# Nanobody mutations against Immunity protein 10

The target is Immunity protein 10 from Flavobacteriales, possibly a single domain of it: MDFIAKEISISDEGFGITISICQKEDKYNPNIDLSFEEIVNSMGKYILLQKTYAEDEFETDYYYFESHDKDNCGELDDYEIVLSHSEFIIKAPNFKYKIGIDSDSILFDELKQALQYFTKDKGKLIVL

The starting nanobody, numbered sequentially along its chain: EVQLVESGGGLVQAGGSLRLSCVASGIYYHIRFLAWYRQPPGNERDWVATIFGFREYYADSVKGRFTVSRDNAKNTLYLQMNSLEPEDTATYYCWDYSQDIWGQGTLVTVSS

Backbone model:
């Protein structure tokens, strides 16, 4: 278990879909005087997945991953995601994250749907 | 070697909008630790907005009017500036915290 998530965020900005899973909750949102280091520390461990939609038929969707490990970021090519009500697992050739989650049925369905979009044409989703 | 290049500045009337871009270039560089700053004429650089991962933070003076976003496919940081005021007049810079690198800046002038 790499970490236990306290915050999961799913957004669709029209250009793509973003899924984030974060160890720490951003409770106070006290923005104006935080140093960059304080912002980094307030997040703790995290992963971020972003699928950017192709703009025309001559492009392909772009699949992006990043985490708190600075070396584990960039384009995703070959990956598998395993989802259950208590865990999120992502496996790629060069890294693996196993994350504890506490999802209810509403959050689980939203996360499942977002991951289905994320894995529709690349990667693999296994729901337990 | 990482380089940051801002663009999108110009002259706009109060109440108008501008969208700034900061394009990062460098082999295998990914924008993760970027912030927007601005330097009003004759003044020091002031923090405007920060994005780290998925979290966005704003100075009180721009909150609700400015929006920061990341396009990882294009390695570009954006600043959407709405409801511009003459006090927003400044040279806008992007800054990479991890490399301590600044862009050259893009001038925004808001006329009344």
């Amino acid at each position: 278990m790499d970490f236990i998530a306290k915050e999961i965020s799913i957004s669709d900005e029209g250009f793509g879909i973003t899924i984030s899973i974060c160890q720490k909750e951003d409770k106070y949102n006290p923005n104006i005087d935080l140093s960059f280091e304080e912002i980094v520390n307030s997040m703790g461990k995290y992963i971020l997945l972003q699928k950017t939609y192709a703009e025309d038929e001559f492009e392909t969707d772009y699949y992006y991953f990043e985490s708190h490990d600075k070396d584990n970021c960039g384009e995703l090519d070959d990956y598998e995601i395993v989802l259950s009500h208590s865990e999120f697992i992502i496996k790629a050739p060069n890294f693996k994250y196993k994350i504890g989650i506490d999802s209810d049925s509403i959050l689980f369905d939203e996360l499942k749907q977002a991951l289905q979009y994320f894995t529709k044409d690349k990667g693999k989703l296994i729901v337990l | 070697e990482v380089q940051l290049v801002e663009s999108g500045g110009g002259l706009v009337q109060a109440g108008g909008s501008l969208r700034l871009s900061c394009v990062a270039s460098g082999i295998y560089y990914h924008i993760r630790f970027l912030a927007w700053y601005r330097q009003p004429p004759g003044n020091e650089r002031d923090w405007v907005a920060t994005i780290f991962g998925f979290r966005e933070y704003y100075a009180d003076s721009v909150k609700g009017r400015f929006t920061v976003s990341r396009d990882n496919a294009k390695n570009t940081l954006y600043l959407q500036m709405n409801s511009l005021e003459p006090e927003d007049t400044a040279t806008y810079y992007c800054w990479d915290y991890s490399q301590d690198i600044w862009g050259q800046g893009t001038l925004v002038t808001v006329s009344s």

All structures and binding outcomes here are computational predictions, not assay results.

## R32→N and Y57→M

With R32→N and Y57→M, predicted binding is essentially unaffected. In CDR1, arginine hydrogen-bonds to the target's Y46 and S67 backbone, while the shorter asparagine makes no lasting contact. In CDR2, methionine gives up tyrosine's hydrogen bond to target D26 and only grazes P30. The starting design remains the template.

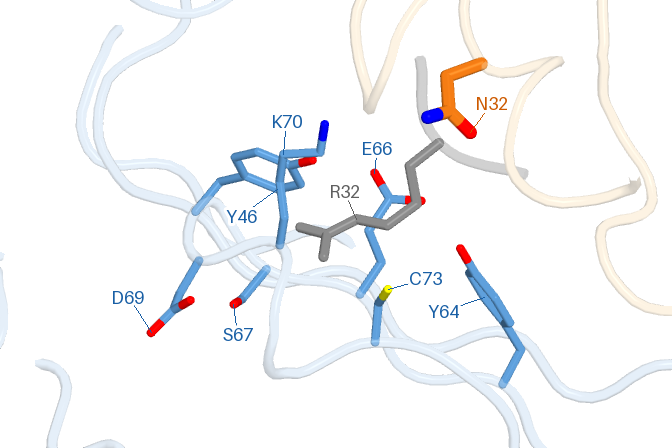
R32→N near target Y46, S67 and K70, with the old side chain gray, the new one orange and target residues blue. In every panel, a dashed line is a polar contact in that particular model; a bond that most other predictions lack is treated as absent in the text.

## H30→Q and F54→D

Checked in silico, H30→Q with F54→D looks like a wash. The nanobody docks differently, with CDR1 residue 30 leaving the target's Y64 and C73 for F15 and Q50. In CDR2, aspartate replaces none of phenylalanine's packing against the target's strands. The changed pose obscures what either mutation contributes, and neither is kept.

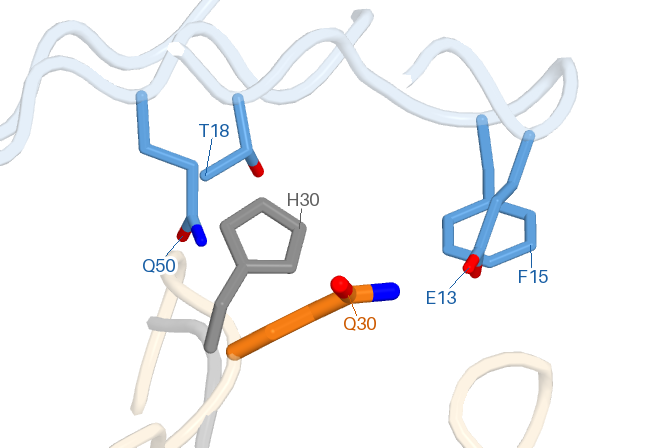
H30→Q near target F15 and Q50, with the old binder laid onto the new pose.

## F52→I

Taken on its own, F52→I appears binding-neutral in the model. This CDR2 phenylalanine lies against the target's helical I39, V40 and M43 and strand residue Y46. Isoleucine touches F36, I39 and M43 instead, apparently a fair hydrophobic exchange. The template is unchanged.

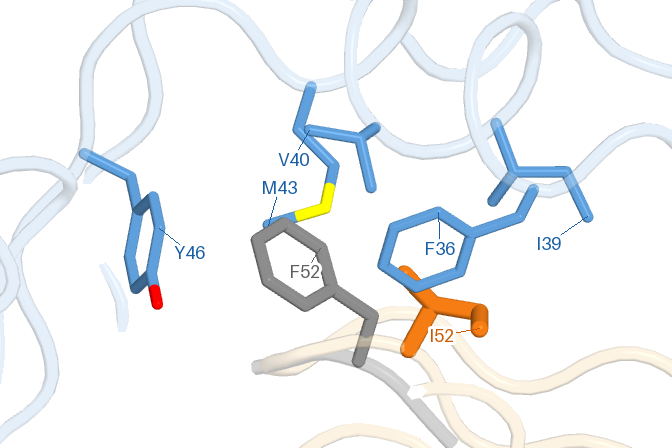
F52→I beside target F36, I39, V40 and M43.

## F52→Y

For F52→Y, computed binding holds level. Tyrosine keeps the target's I39, V40 and M43 but loses Y46, and its hydroxyl finds no partner. The patch seems to accept either ring, and the template retains phenylalanine.

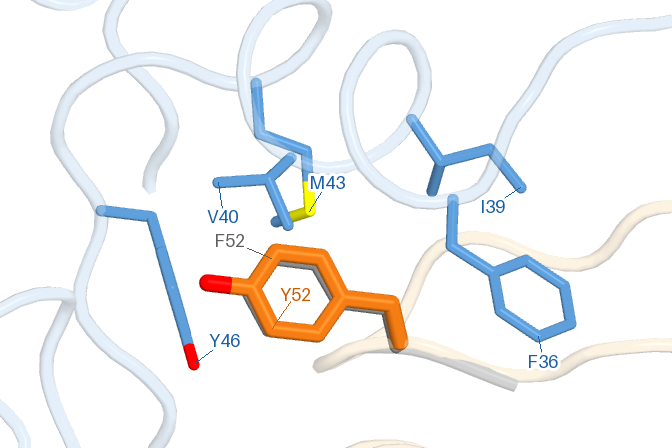
F52→Y against target I39, V40 and M43.

## H30→Y

In silico, H30→Y looks like an even trade. Tyrosine preserves histidine's packing on the target's Y64 and C73 and extends to G74. The larger ring fits this loop without evident benefit and is not adopted.

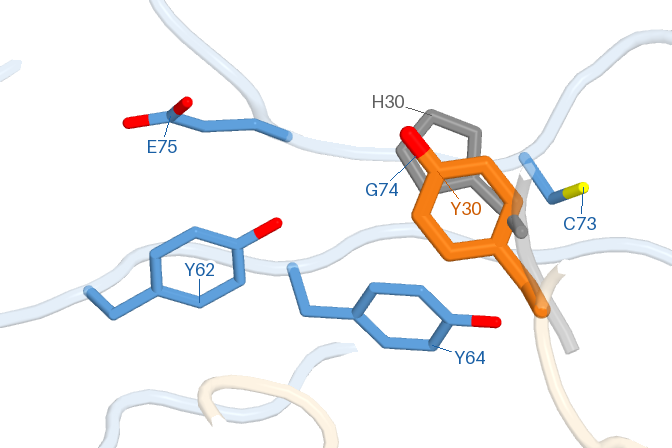
H30→Y near target Y64, C73 and G74.

## G53→M and R55→V

Together, G53→M and R55→V appear neutral for predicted binding. In CDR2, methionine packs against the target's M43 and Y46, which glycine only brushed. Valine keeps M43 but forfeits arginine's salt bridge to target E7 and its hydrogen bonds to the K24 and S42 backbones. New packing may offset lost polar contacts, but the pair is not carried forward.

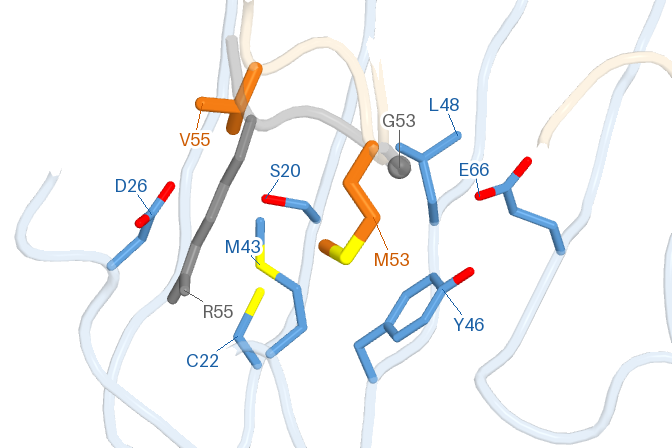
G53→M and R55→V around target M43 and Y46.

## R55→Y

With R55→Y, modelled binding barely changes. Tyrosine cannot form the salt bridge to target E7, but it still hydrogen-bonds to the K24 backbone and packs on M43. The positive charge seems dispensable in this template, which stays as it is.

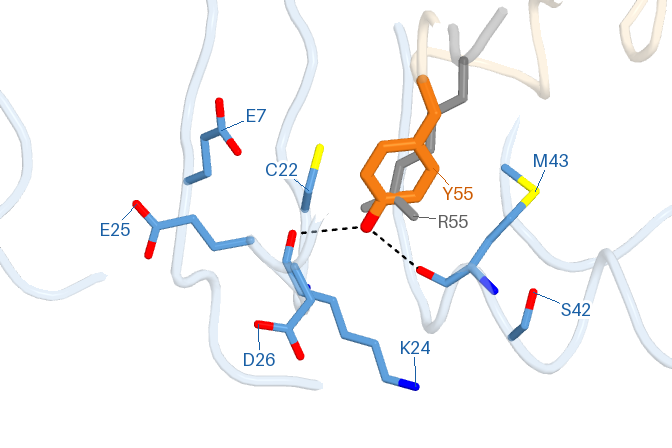
R55→Y near target E7, K24 and M43.

## R32→L

The computational check on R32→L comes out a draw. Leucine has no side-chain donor for the target's Y46 or S67 backbone, and it loses the contact with K70 too. These losses do not explain the level result, and R32 stays.

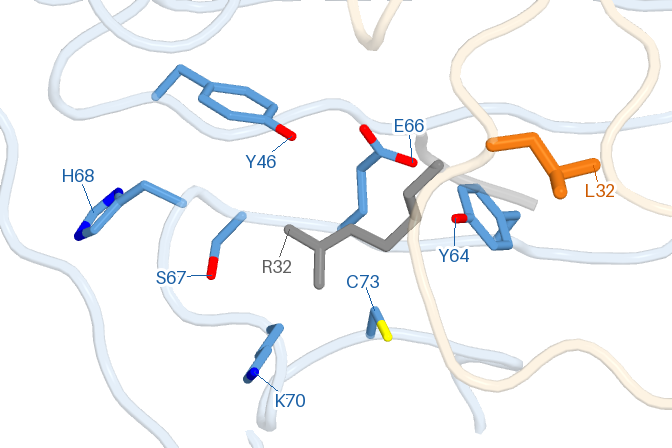
R32→L near target Y46, S67 and K70.

## Y58→N and Y97→R

As a pair, Y58→N and Y97→R appear to leave predicted binding where it was. CDR2 residue 58 has no consistent target contact in either form. In CDR3, arginine packs on the target's F36 as tyrosine did, plausibly because its long, flat-ended side chain can lie along a ring. Neither mutation is kept.

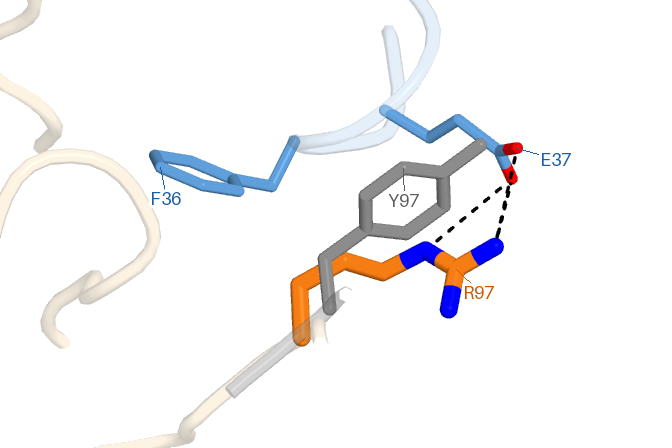
Y97→R beside target F36 and E37.

## F54→L

On F54→L, the prediction is for no real change in binding. Phenylalanine covers the target's E7, S9, S20, C22 and M43, whereas leucine shifts along the sheet to S9, I10, S11, T18 and S20. An aromatic ring seems unnecessary over these mostly small residues. The template is unaltered.

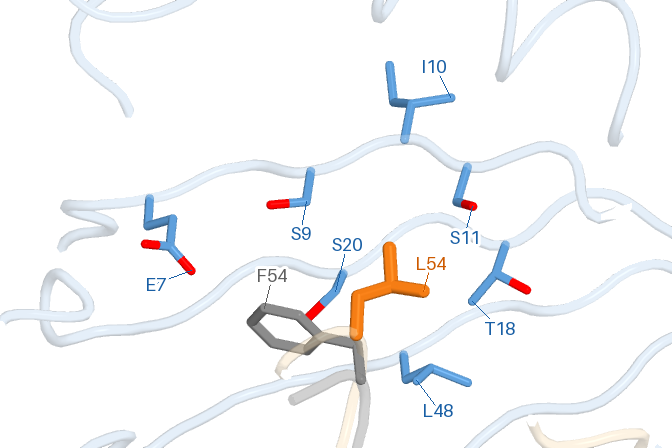
F54→L over target S9, S11, T18 and S20.

## L34→I and F52→L

Checked in silico, L34→I with F52→L looks like a tie. CDR1 residue 34 goes from skimming the target's F36 to having no regular contact. Leucine at 52 holds target I39, V40 and M43, while the nanobody's F33 picks up Y46. The hydrophobic packing is mostly redistributed, and both mutations are set aside.

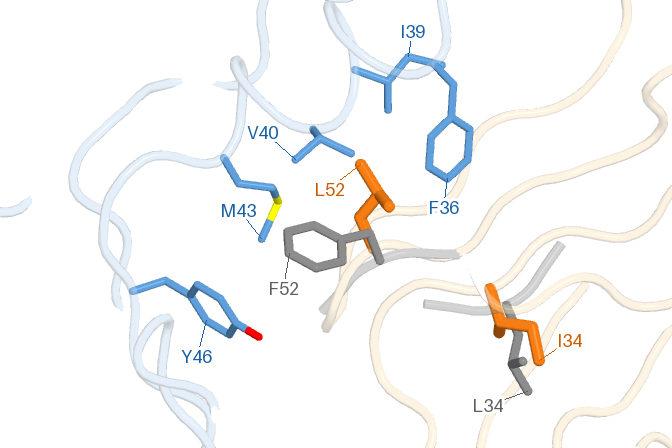
F52→L and L34→I, shown with target F36, I39, V40 and M43.

## Y97→P

By itself, Y97→P appears binding-neutral in the calculation. Proline removes the ring that packed on the target's F36 and supplies no replacement contact. That packing seems inessential to the starting design, which is still the template.

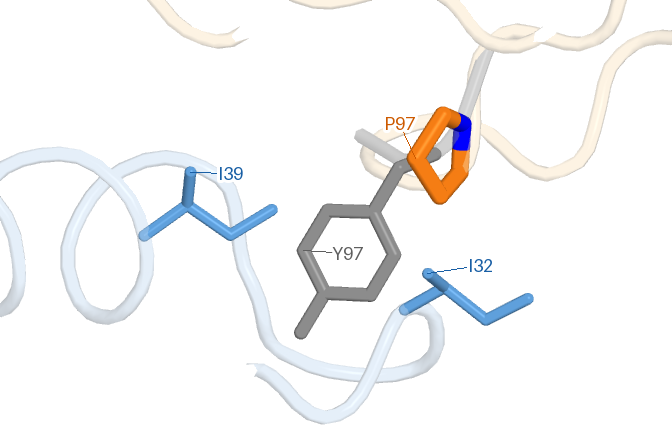
Y97→P with target I32 and I39, the old binder laid onto the new pose.

## F54→L and S98→D

With F54→L and S98→D, predicted binding improves. Leucine rests on the target's T18 and S20. In CDR3, aspartate reaches target K70, where serine had no steady partner. The charges are complementary, although the modelled contact is packing rather than a salt bridge. The nanobody's R32 exchanges its hydrogen bond to target Y46 for one to the H68 backbone, and its framework K63 gains one to the target's P30 backbone.

Since F54→L alone was neutral, the gain probably needs D98, but whether aspartate would suffice by itself is untested. This variant becomes the template.

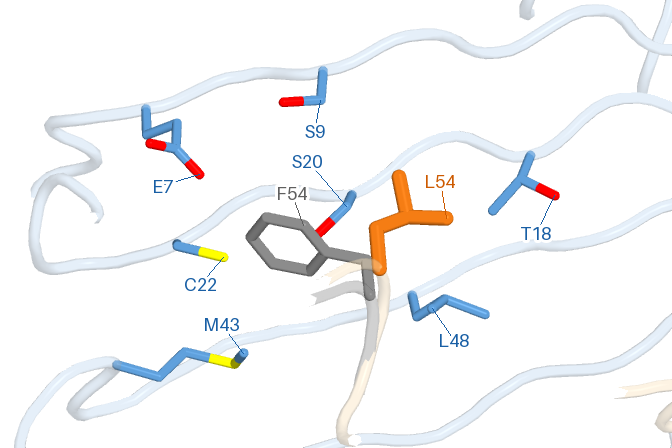
F54→L near target T18 and S20.

## R55→L and Y97→I

In silico, R55→L with Y97→I looks like a downgrade in binding. Leucine keeps the target's M43 but loses the E7 salt bridge and the backbone hydrogen bonds, while isoleucine still packs on target F36. The nanobody's F33 and Y57 also lose target I39, and a new salt bridge from D98 to target K70 does not rescue the variant.

Losing arginine's polar contacts is a plausible cause, but both positions tolerated changes in the starting design and neither mutation is isolated here. Both are dropped.

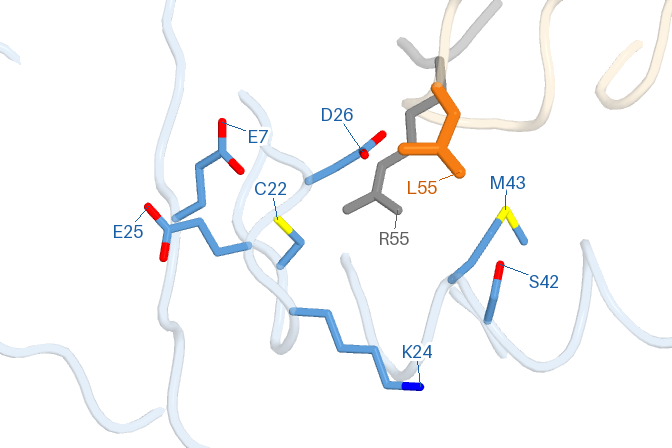
R55→L near target E7, K24, S42 and M43.

## F52→I with L54 and D98 in place

Taken on its own in this template, F52→I appears to favor binding in the model. Isoleucine keeps the target's V40 and M43 but releases Y46. The nanobody's F33 moves from target F36 and I39 onto Y46, its L54 gains target S11, and its Y57 recovers a hydrogen bond to target D26.

The same mutation was neutral in the starting design, so the benefit depends on context. Perhaps the smaller, branched side chain lets its neighbors settle better once L54 and D98 are present. I52 joins the template.

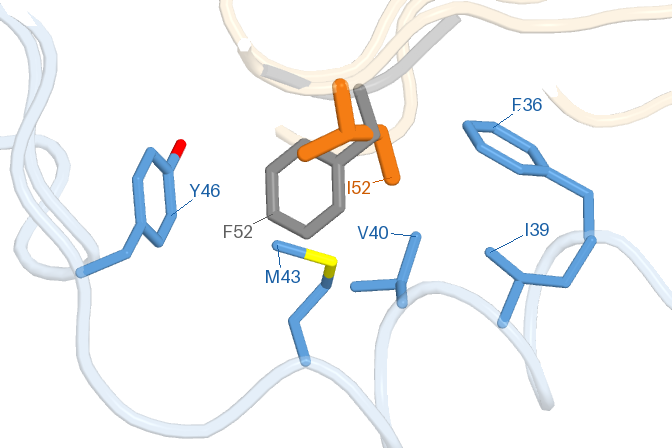
F52→I against target V40, M43 and Y46.

## L54→D

For L54→D, expected binding is about the same. Leucine packs over the target's S9, S11, T18 and S20, while aspartate hydrogen-bonds to S9 and S20. This hydroxyl-rich surface seems to accept either nonpolar cover or a hydrogen-bond acceptor. The template keeps leucine.

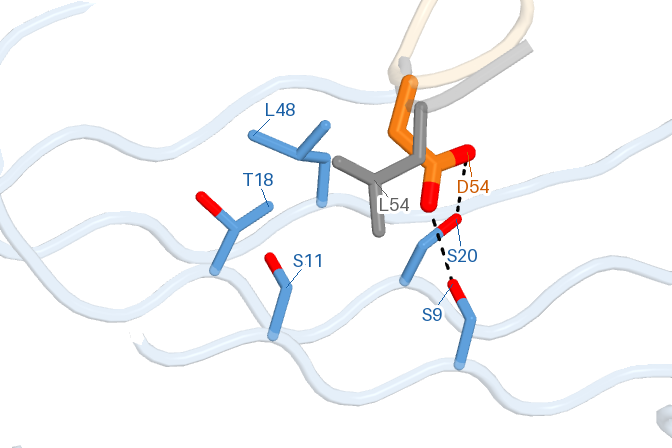
L54→D near target S9 and S20.

## R32→H

Checked in silico, R32→H looks like a step down in binding. Arginine lies along the target's E66, K70 and C73 and hydrogen-bonds to the backbones of S67 and H68. Histidine gains a hydrogen bond to Y46 but loses H68 and C73. The nanobody's Y57 also loses its bond to target D26.

Arginine's reach and multiple donors may matter more now that it engages H68, which would fit its being replaceable in the starting design. R32 is retained.

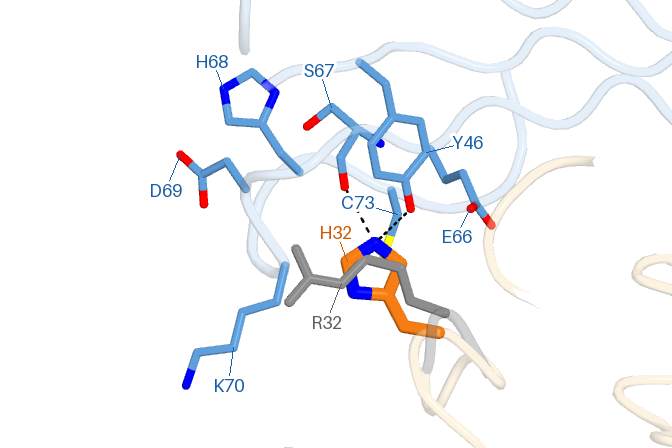
R32→H near target Y46, E66, S67, H68 and K70.

## Y57→L

On its own, Y57→L appears to disfavor binding in the prediction. Leucine still packs on the target's Y28 and I39 but has no hydroxyl for D26. The nanobody's framework W47 also loses target F36 and I39, although its F33 regains F36.

Earlier variants lost the D26 bond without penalty, including the one carrying Y57→M. The cost here may therefore reflect that bond and the surrounding packing together, in this particular template. Y57 stays.

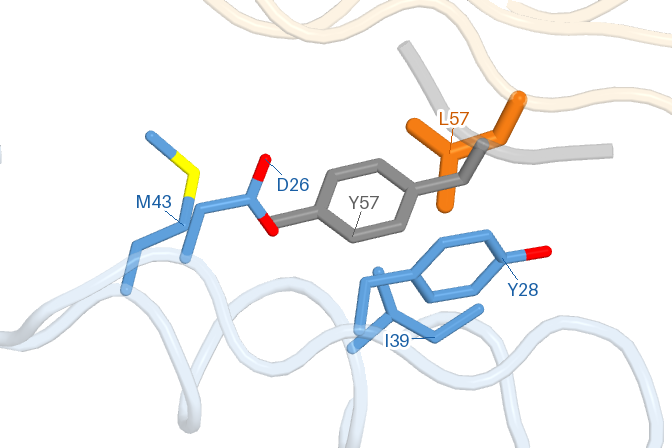
Y57→L near target D26, Y28 and I39.

## What this target wants from a binder

The best design carries F52→I, F54→L and S98→D: EVQLVESGGGLVQAGGSLRLSCVASGIYYHIRFLAWYRQPPGNERDWVATIIGLREYYADSVKGRFTVSRDNAKNTLYLQMNSLEPEDTATYYCWDYDQDIWGQGTLVTVSS

Its predicted binding is far better than the starting design's, though the modelled interface is only moderately confident.

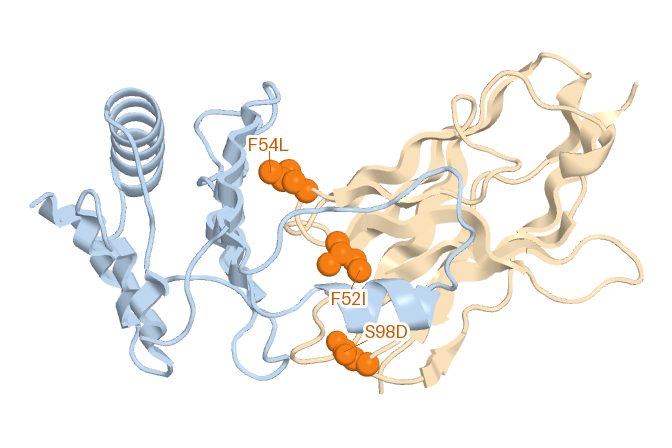
The final complex, with the target pale blue, the nanobody pale orange and side chains that differ from the start as orange spheres.

The predictions favor hydrophobic cover for the target's helix. The nanobody's Y37, W47, W95 and Y97 gather around target F36, while F33 and I52 cover V40, Y46 and M43 between them. Isoleucine is preferred to phenylalanine at 52, but only in the presence of L54 and D98. Position 54, over the target's serines and threonine, is permissive, with leucine and aspartate faring alike.

Around that patch, the models favor long side chains with polar tips. The nanobody's R32 reaches the target's S67 and H68 backbones, its R55 pairs with E7 and the K24 backbone, and its Y57 bonds to D26 while packing on Y28 and I39. An acidic residue at 98, facing target K70, accompanies the first gain. The framework's R70 and N72 bond to target E66 and Q50, though neither was mutated.

In the improved designs, the predictions argue against histidine at 32, leucine at 57, and leucine at 55 combined with isoleucine at 97. All of these positions tolerated changes at the start, so a substitution needs judging again whenever the interface around it changes.